# Side-chain replacements in a minibinder against an archaeal PadR domain protein

The target is an archaeal transcription regulator PadR N-terminal domain-containing protein.

Target sequence: MDKKEFSTKYMSKEMRRMIFKLMLLSEIKEKKRYPYELIELMATQKAAFIGSKKDEIKNDIYNIIRGLEKSGYVKIVSSNGRKQDKKYYKITPQGRAALLKSKKLMLSYMKELVRLVK

Starting binder: DDEEEEEKEATRLKKELMKLLKKAKRNGKKVTKEERKKIKKLLTLLIETLVKRNSNILFFDVFELVFDVVKIFQ

Computed backbone of the complex, before any changes:
């Protein structure tokens, strides 16, 4: 495997996954969200971060949200407590701090990538 | 105020950069060295504007632009 090709492929894939997580956390920061709403939002944003089909991103989104909750970055809230109510997630103070730190790291990384491009 | 003016500057830089990248994508592999240098300069300035402001508004758009530049100029 060409080192240049492997590095480019690996960087793009890992960076896309990081950005996808950051996009989800940022949307939850804007307001409380339920998972299906996030699936729809991400499906309409067909940038390089989202593979292709709604079904393919569904499991990723649920897994990412579960991970965010386990890490303490989001928490489950209810809109009004009724049985048919959707399960909403709200960002926590830890989540806001993590989002800010992650954006700063990604900006620094972006600056380095651009510096190295000839 | 200063924050609003910097956000408008970042938006203008993004628009100019998008125009240059659209032209570069149409030209394919025939992007000149001068065009590459200009695109790199504008993207660097845009990133520095976002770092300075710690702005969230254009963050994801700028990241897509970085990917585009890396893909075009590798």
């Amino acid at each position: 495997m060409d080192k240049k090709e492997f590095s480019t492929k690996y960087m793009s894939k890992e960076m896309r996954r990081m950005i996808f997580k950051l996009m989800l956390l940022s949307e939850i920061k804007e307001k409380k969200r339920y998972p299906y709403e996030l699936i729809e939002l991400m499906a309409t944003q067909k940038a390089a971060f989202i593979g292709s089909k709604k079904d393919e991103i569904k499991n990723d989104i649920y897994n990412i949200i579960r991970g965010l909750e386990k890490s303490g970055y989001v928490k489950i809230v209810s809109s009004n407590g009724r049985k048919q109510d959707k399960k909403y997630y709200k960002i926590t103070p830890q989540g806001r701090a993590a989002l800010l730190k992650s954006k700063k790291l990604m900006l620094s990384y972006m600056k380095e990538l651009v510096r190295l491009v000839k | 105020d200063d924050e609003e003016e910097e956000e408008k500057e970042a938006t203008r830089l993004k628009k100019e950069l998008m125009k240059l990248l659209k032209k570069a994508k149409r030209n394919g592999k025939k992007v000149t060295k001068e065009e590459r240098k200009k695109i790199k300069k504008l993207l660097t300035l845009l990133i520095e504007t976002l770092v300075k402001r710690n702005s969230n508004i254009l963050f994801f758009d700028v990241f897509e632009l970085v990917f585009d530049v890396v893909k075009i100029f590798q």

All structures and binding effects described here are computed predictions, and none has been measured.

## Helix contacts and the connecting loop

The first step is R36W/V62L, and the modelled interface deteriorates. Originally, binder R36 only grazes target K118, as V62 does target M110. The variant has no reliable placement, so the cause is unclear and the starting design remains the baseline.

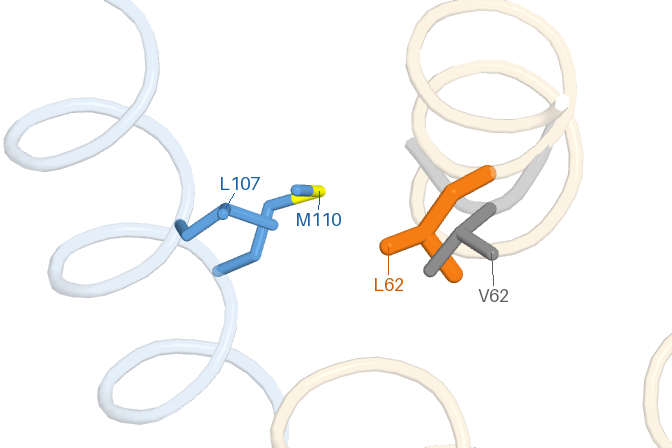
V62L near target L107 and M110, with the old side chain gray, the new one orange and target residues blue. Only one of the repeated predictions is pictured each time, with dashes for its possible hydrogen bonds; a bond that most other predictions lack is treated as absent in the text.

R36Y/E64L leaves the modelled interface about level. Y36 packs against target V117 and K118 and hydrogen-bonds to their backbone, while L64 rests on target F49 as the glutamate does. However, binder E48 loses its salt bridge to target K111, so gains and losses may cancel. Neither replacement is kept.

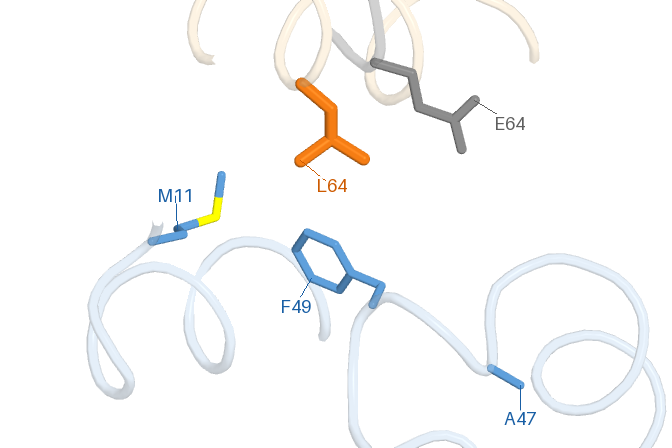
E64L beside target M11, A47 and F49.

With N56D/E64Q, the modelled interface improves, giving a new baseline. In the binder's loop, N56 hydrogen-bonds to target K103, whereas D56 forms salt bridges with target K29 and K103 and a hydrogen bond to S26. A carboxylate suits these lysines, apparently despite the like charge of target E30 nearby. Q64 keeps the contact with target F49. D56 is the likelier contributor, though it is not tested alone.

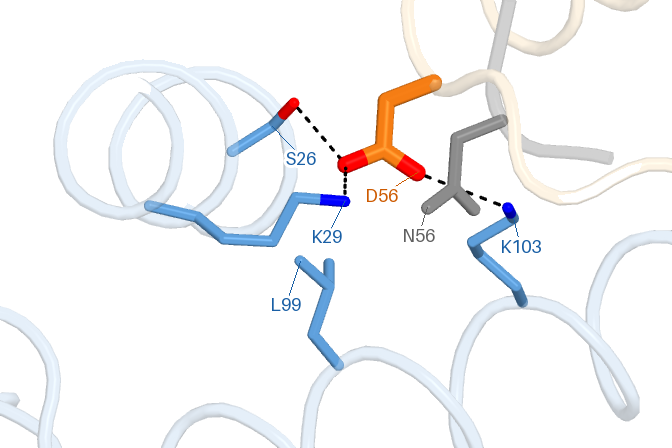
N56D among target S26, K29, L99 and K103.

## Along the target's C-terminal helix

Next comes L43A/V66E, under which the modelled interface deteriorates and no dependable pose emerges. In the baseline, binder L43 lies against target V114, and V66 against target M110, L113 and V114. Burying a carboxylate among those nonpolar side chains is probably costly, though the smaller alanine could also matter. The pair is dropped.

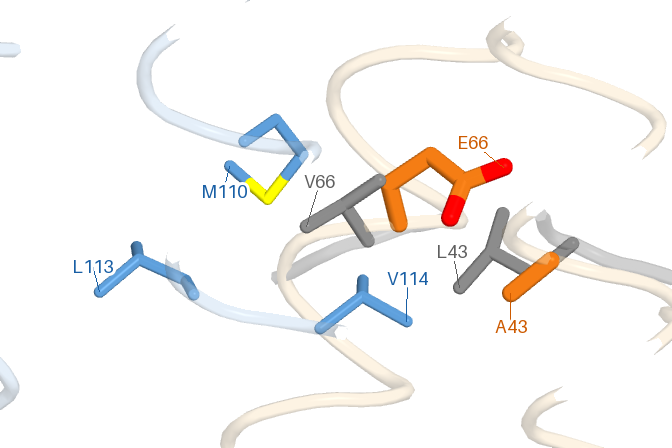
V66E and L43A by target M110, L113 and V114.

I72E/Q74L improves the modelled interface greatly and becomes the baseline. Neither original residue has a consistent target contact, but E72 now packs on target Y10 and L74 on target V117, a natural partner for leucine. The pose also shifts, bringing binder L50 onto target M110 and K40 onto target R115, while F73 leaves target V117. The benefit may come from this reseating as much as from either side chain.

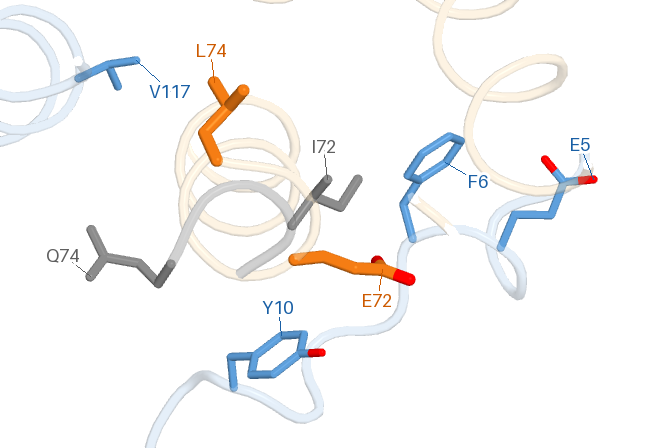
I72E and Q74L near target E5, F6, Y10 and V117, with the old binder laid onto the new pose.

The modelled interface deteriorates with L58K/V66I, which is not kept. Binder position 58 makes no lasting target contact either way, and I66 meets target M110 just as valine does. Elsewhere, binder F67 loses target M15 and Y109. That loss may matter, but the contacts do not show which replacement causes it.

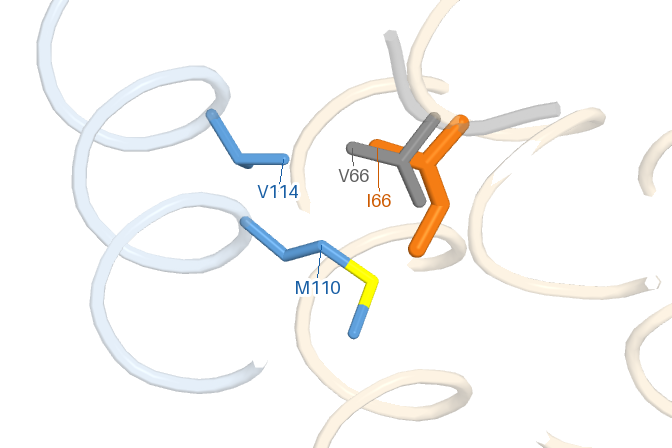
V66I next to target M110 and V114.

K40R/F59L also makes the modelled interface deteriorate. Binder K40 packs on target V114, R115 and V117, hydrogen-bonding to the backbone of R115 and V117, whereas R40 holds only V117. F59 covers target K103, M106, L107 and M110, but the smaller leucine reaches only K103 and M106. Thinner coverage at both sites is a plausible cause in this pose, and the baseline stands.

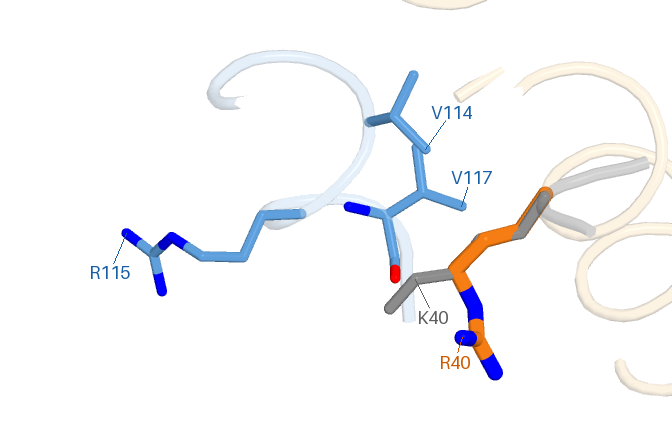
K40R alongside target V114, R115 and V117.

With K29G/F59L, the modelled interface deteriorates sharply. Glycine removes a like-charge encounter between binder K29 and target K9, but L59 again misses target L107 and M110, and binder K40 lets go of target R115. The added flexibility of glycine might unsettle the binder's loop, though the contacts cannot establish that. Both replacements are discarded.

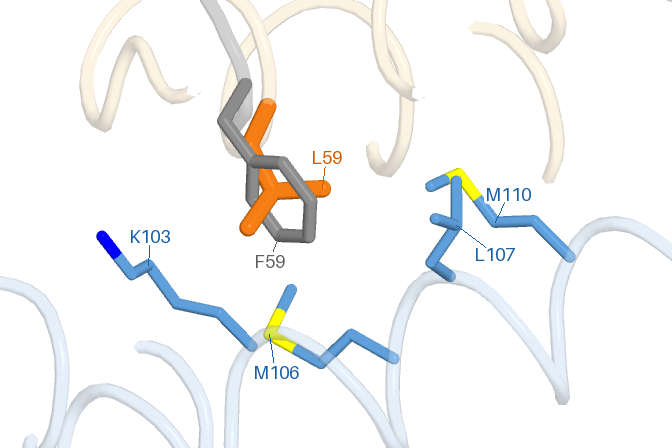
F59L facing target K103, M106, L107 and M110.

At the binder's tail, E72M/L74F causes the modelled interface to deteriorate. M72 gives up the glutamate's contact with target Y10, and F74 settles on target L116 instead of V117. Binder K40 also loses target R115. Extra hydrophobic bulk seems to offer little here, and the baseline keeps E72 and L74.

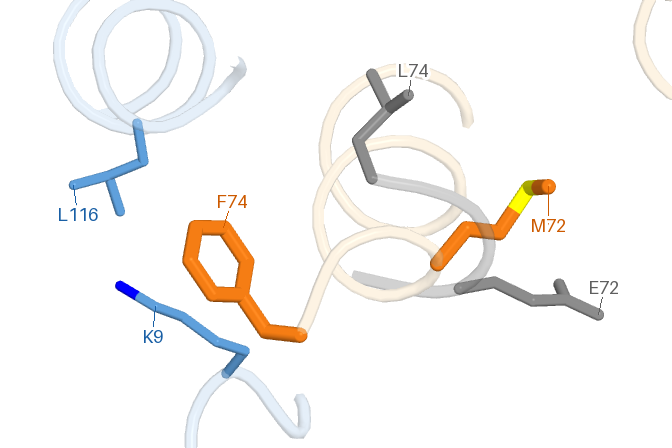
L74F and E72M near target K9 and L116, with the old binder laid onto the new pose.

## The hydrophobic face around target L107 and M110

L50E/V66I brings a large deterioration in the modelled interface and is set aside. Binder L50 packs against target L107 and M110, while glutamate only brushes L107. I66 adds target L113 to its M110 contact, but binder F67, K71 and L74 all lose packing. The drop exceeds that of L58K/V66I, which suggests that a charge at position 50 is a poor match for this greasy surface.

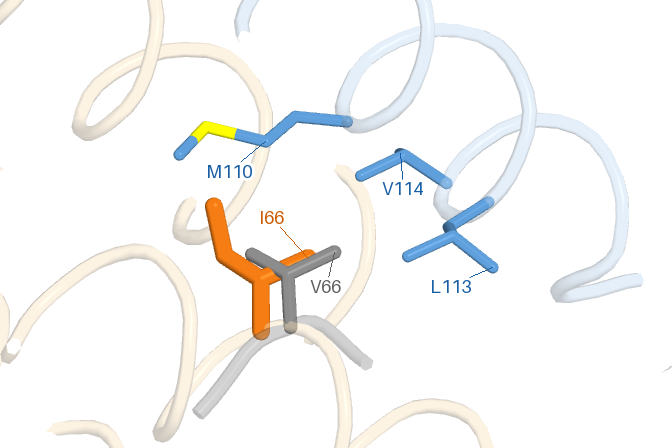
V66I against target M110, L113 and V114.

Under K40L/I47R/F59L/E72N, the modelled interface deteriorates. L40 touches target K118 but cannot make the lysine's side-chain hydrogen bonds to the target backbone. R47 keeps target M110 and K111, loses V114, and gains packing and a hydrogen bond to the backbone of L107. L59 loses target M110, and N72 loses target Y10. No single cause can be picked out, and nothing is carried forward.

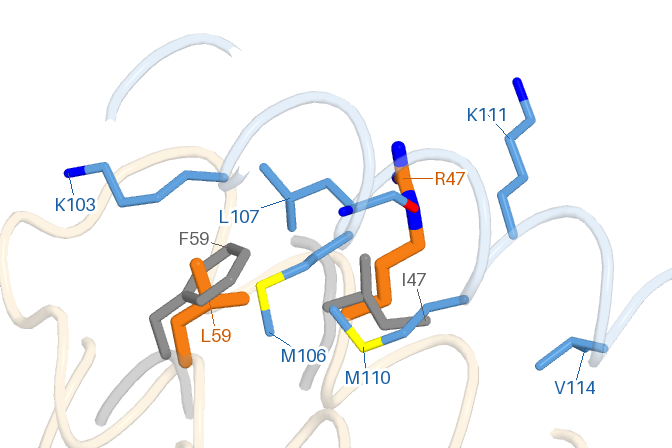
I47R and F59L along target K103, M106, L107, M110, K111 and V114.

The step F59N/V70I makes the modelled interface deteriorate severely, with no trustworthy pose. In the baseline, which stays, binder F59 spans the target from K103 to M110, and V70 touches target V117. The small, polar asparagine is the likelier problem, since it is poorly suited to covering methionine and leucine, but crowding by I70 cannot be excluded.

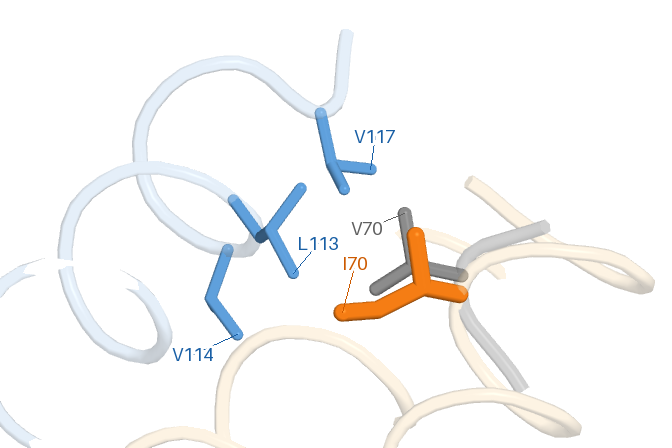
V70I near target L113, V114 and V117, with the variant laid onto the earlier design's pose.

For K40I/I47L/F67Y/F73E, the modelled interface deteriorates heavily and the binder's placement is uncertain. The replacements remove the hydrogen-bonding amine at position 40 and reshape the side chain lying on target M110, K111 and V114. They also add a hydroxyl to the ring packed against target Y10, M11, M15 and Y109, and put a charge where F73 meets target F6. Any of these could contribute, and none is kept.

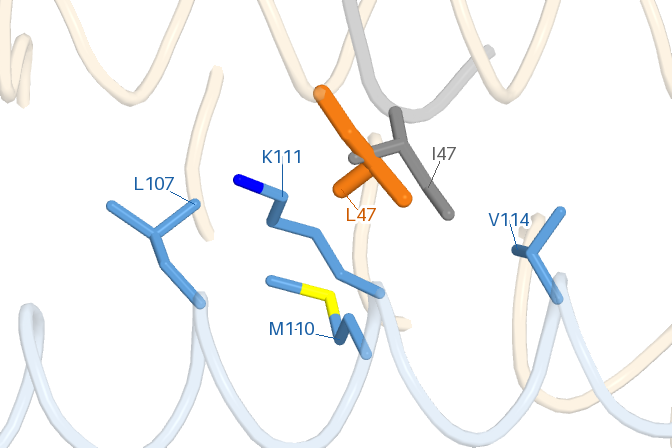
I47L beside target L107, M110, K111 and V114.

## The binder's loop, tail and helix packing

I57F/F73V makes little difference to the modelled interface. Binder I57 only skims target K46, and F57 finds no regular partner. Position 73 moves from target F6 to V117, while binder L74 loses V117, so one nonpolar residue seems to stand in for another. The baseline is unchanged.

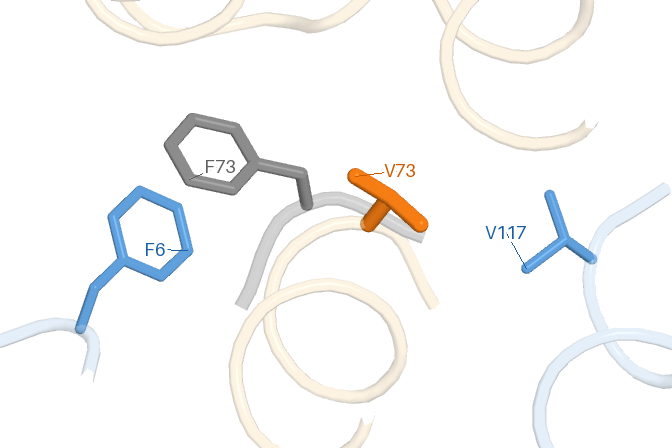
F73V with target F6 and V117.

With R53M/N54K, the modelled interface improves, and the pair joins the baseline. Binder R53 has no stable contact and M53 hardly reaches target K103, while K54 loses the asparagine's faint contact with target K29. These contacts do not explain the gain. The replacements may influence the shape of the loop carrying binder D56, but that is conjecture.

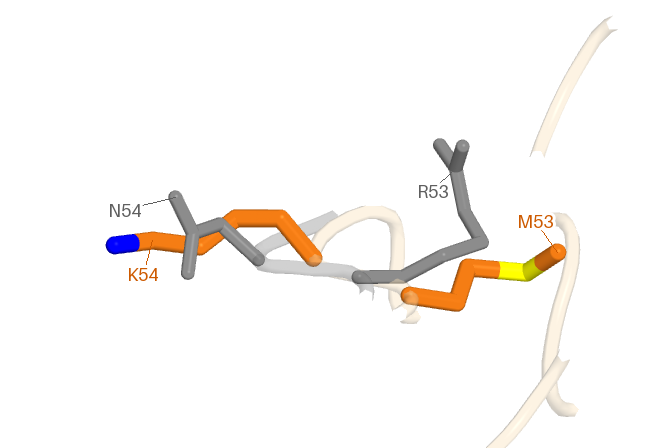
N54K and R53M, with no target residue close enough to be drawn.

The modelled interface holds roughly steady with K40R/F73I, which is not adopted. R40 keeps the lysine's hydrogen bond to the backbone of target V117 but loses packing on V114. I73 picks up target V117, which F73 does not consistently touch, and binder L74 moves to target L116. The tail again appears to trade contacts without net benefit.

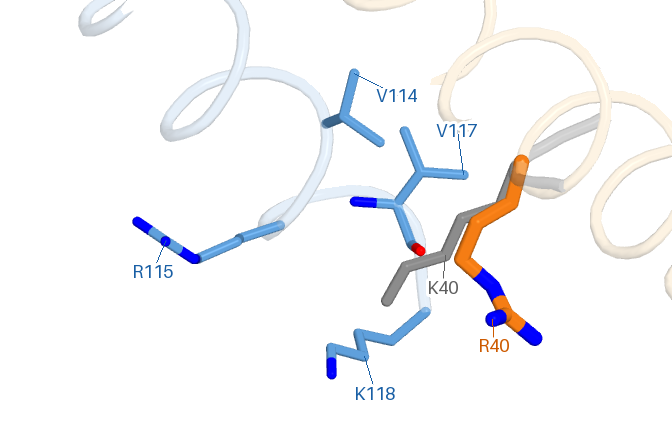
K40R near target V114, R115, V117 and K118.

K40R/L43G/F59L/V66I improves the modelled interface and becomes the baseline. The pose shifts, and R40 retains the lysine's contacts with target V114 and V117. G43 gives up most of the leucine's contact with target V114, while I66 extends from target M110 to L113 and V114. L59 exchanges target M110 for L107, and the backbone of binder M53 and K54 now hydrogen-bonds to target K103.

K40R, F59L and V66I have each appeared in steps that fare worse, so their value seems to depend on context. Removing the side chain at position 43 may let the helices settle differently, although no variant isolates this. It also points to V66E as the likelier trouble in L43A/V66E.

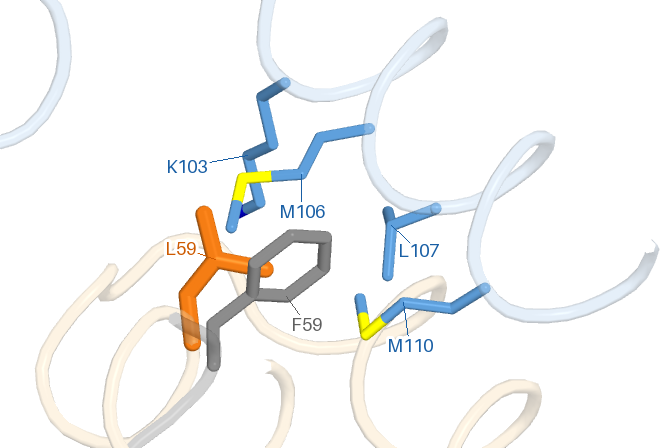
F59L against target K103, M106, L107 and M110.

With L50F/V70E, the modelled interface deteriorates greatly, leaving no credible pose, and the pair is dropped. Binder L50 rests on target L107, where a phenyl ring may be too bulky. V70 sits among target F6, L113, L116 and V117, a nonpolar pocket with little to compensate a buried charge. Either replacement could be responsible.

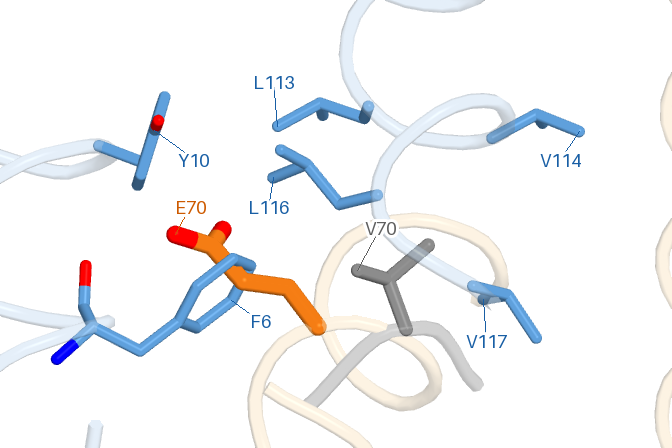
V70E among target F6, Y10, L113, V114, L116 and V117, with the variant laid onto the earlier design's pose.

## What the predictions favor for this target

The best design carries K40R/L43G/R53M/N54K/N56D/F59L/E64Q/V66I/I72E/Q74L. Its modelled interface is confidently placed and much improved over the start.

Final binder: DDEEEEEKEATRLKKELMKLLKKAKRNGKKVTKEERKKIRKLGTLLIETLVKMKSDILLFDVFQLIFDVVKEFL

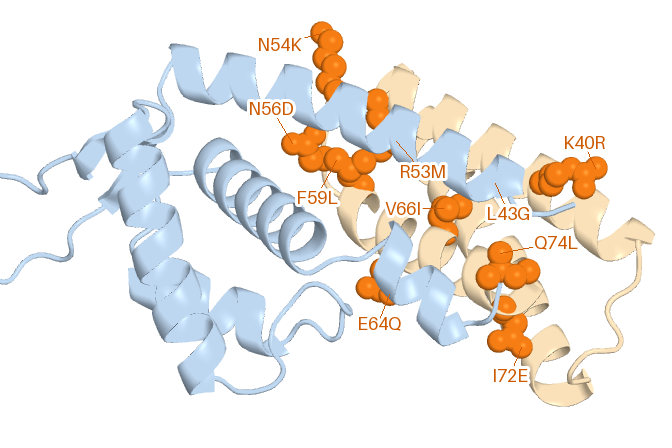
The whole final complex, with the target pale blue, the binder pale orange and side chains that differ from the start as orange spheres.

The predictions favor a continuous hydrophobic face against the target's C-terminal helix. Binder I47, L50, V51, L59, I66 and V70 supply aliphatic packing along target M106, L107, M110, L113, V114 and V117. The aromatic rings of binder F60, F63 and F67, present in every baseline, cover target F6, Y10, M11, I19, L22 and M23.

Polar groups are favored around the rim. Binder position 56 suits an acid near target K29 and K103, and position 40 suits lysine or arginine reaching the backbone of target V117. In the final pose, binder Q64 hydrogen-bonds to the backbone of target A48, and E72 pairs with target K3.

The main things to avoid are glutamate at binder positions 50, 66 or 70 and a small polar residue at 59, with the caveat that each is tested alongside another replacement. Among nonpolar residues, the predictions favor sizes that fit together, so a conservative replacement is best judged with its neighbors and the resulting pose.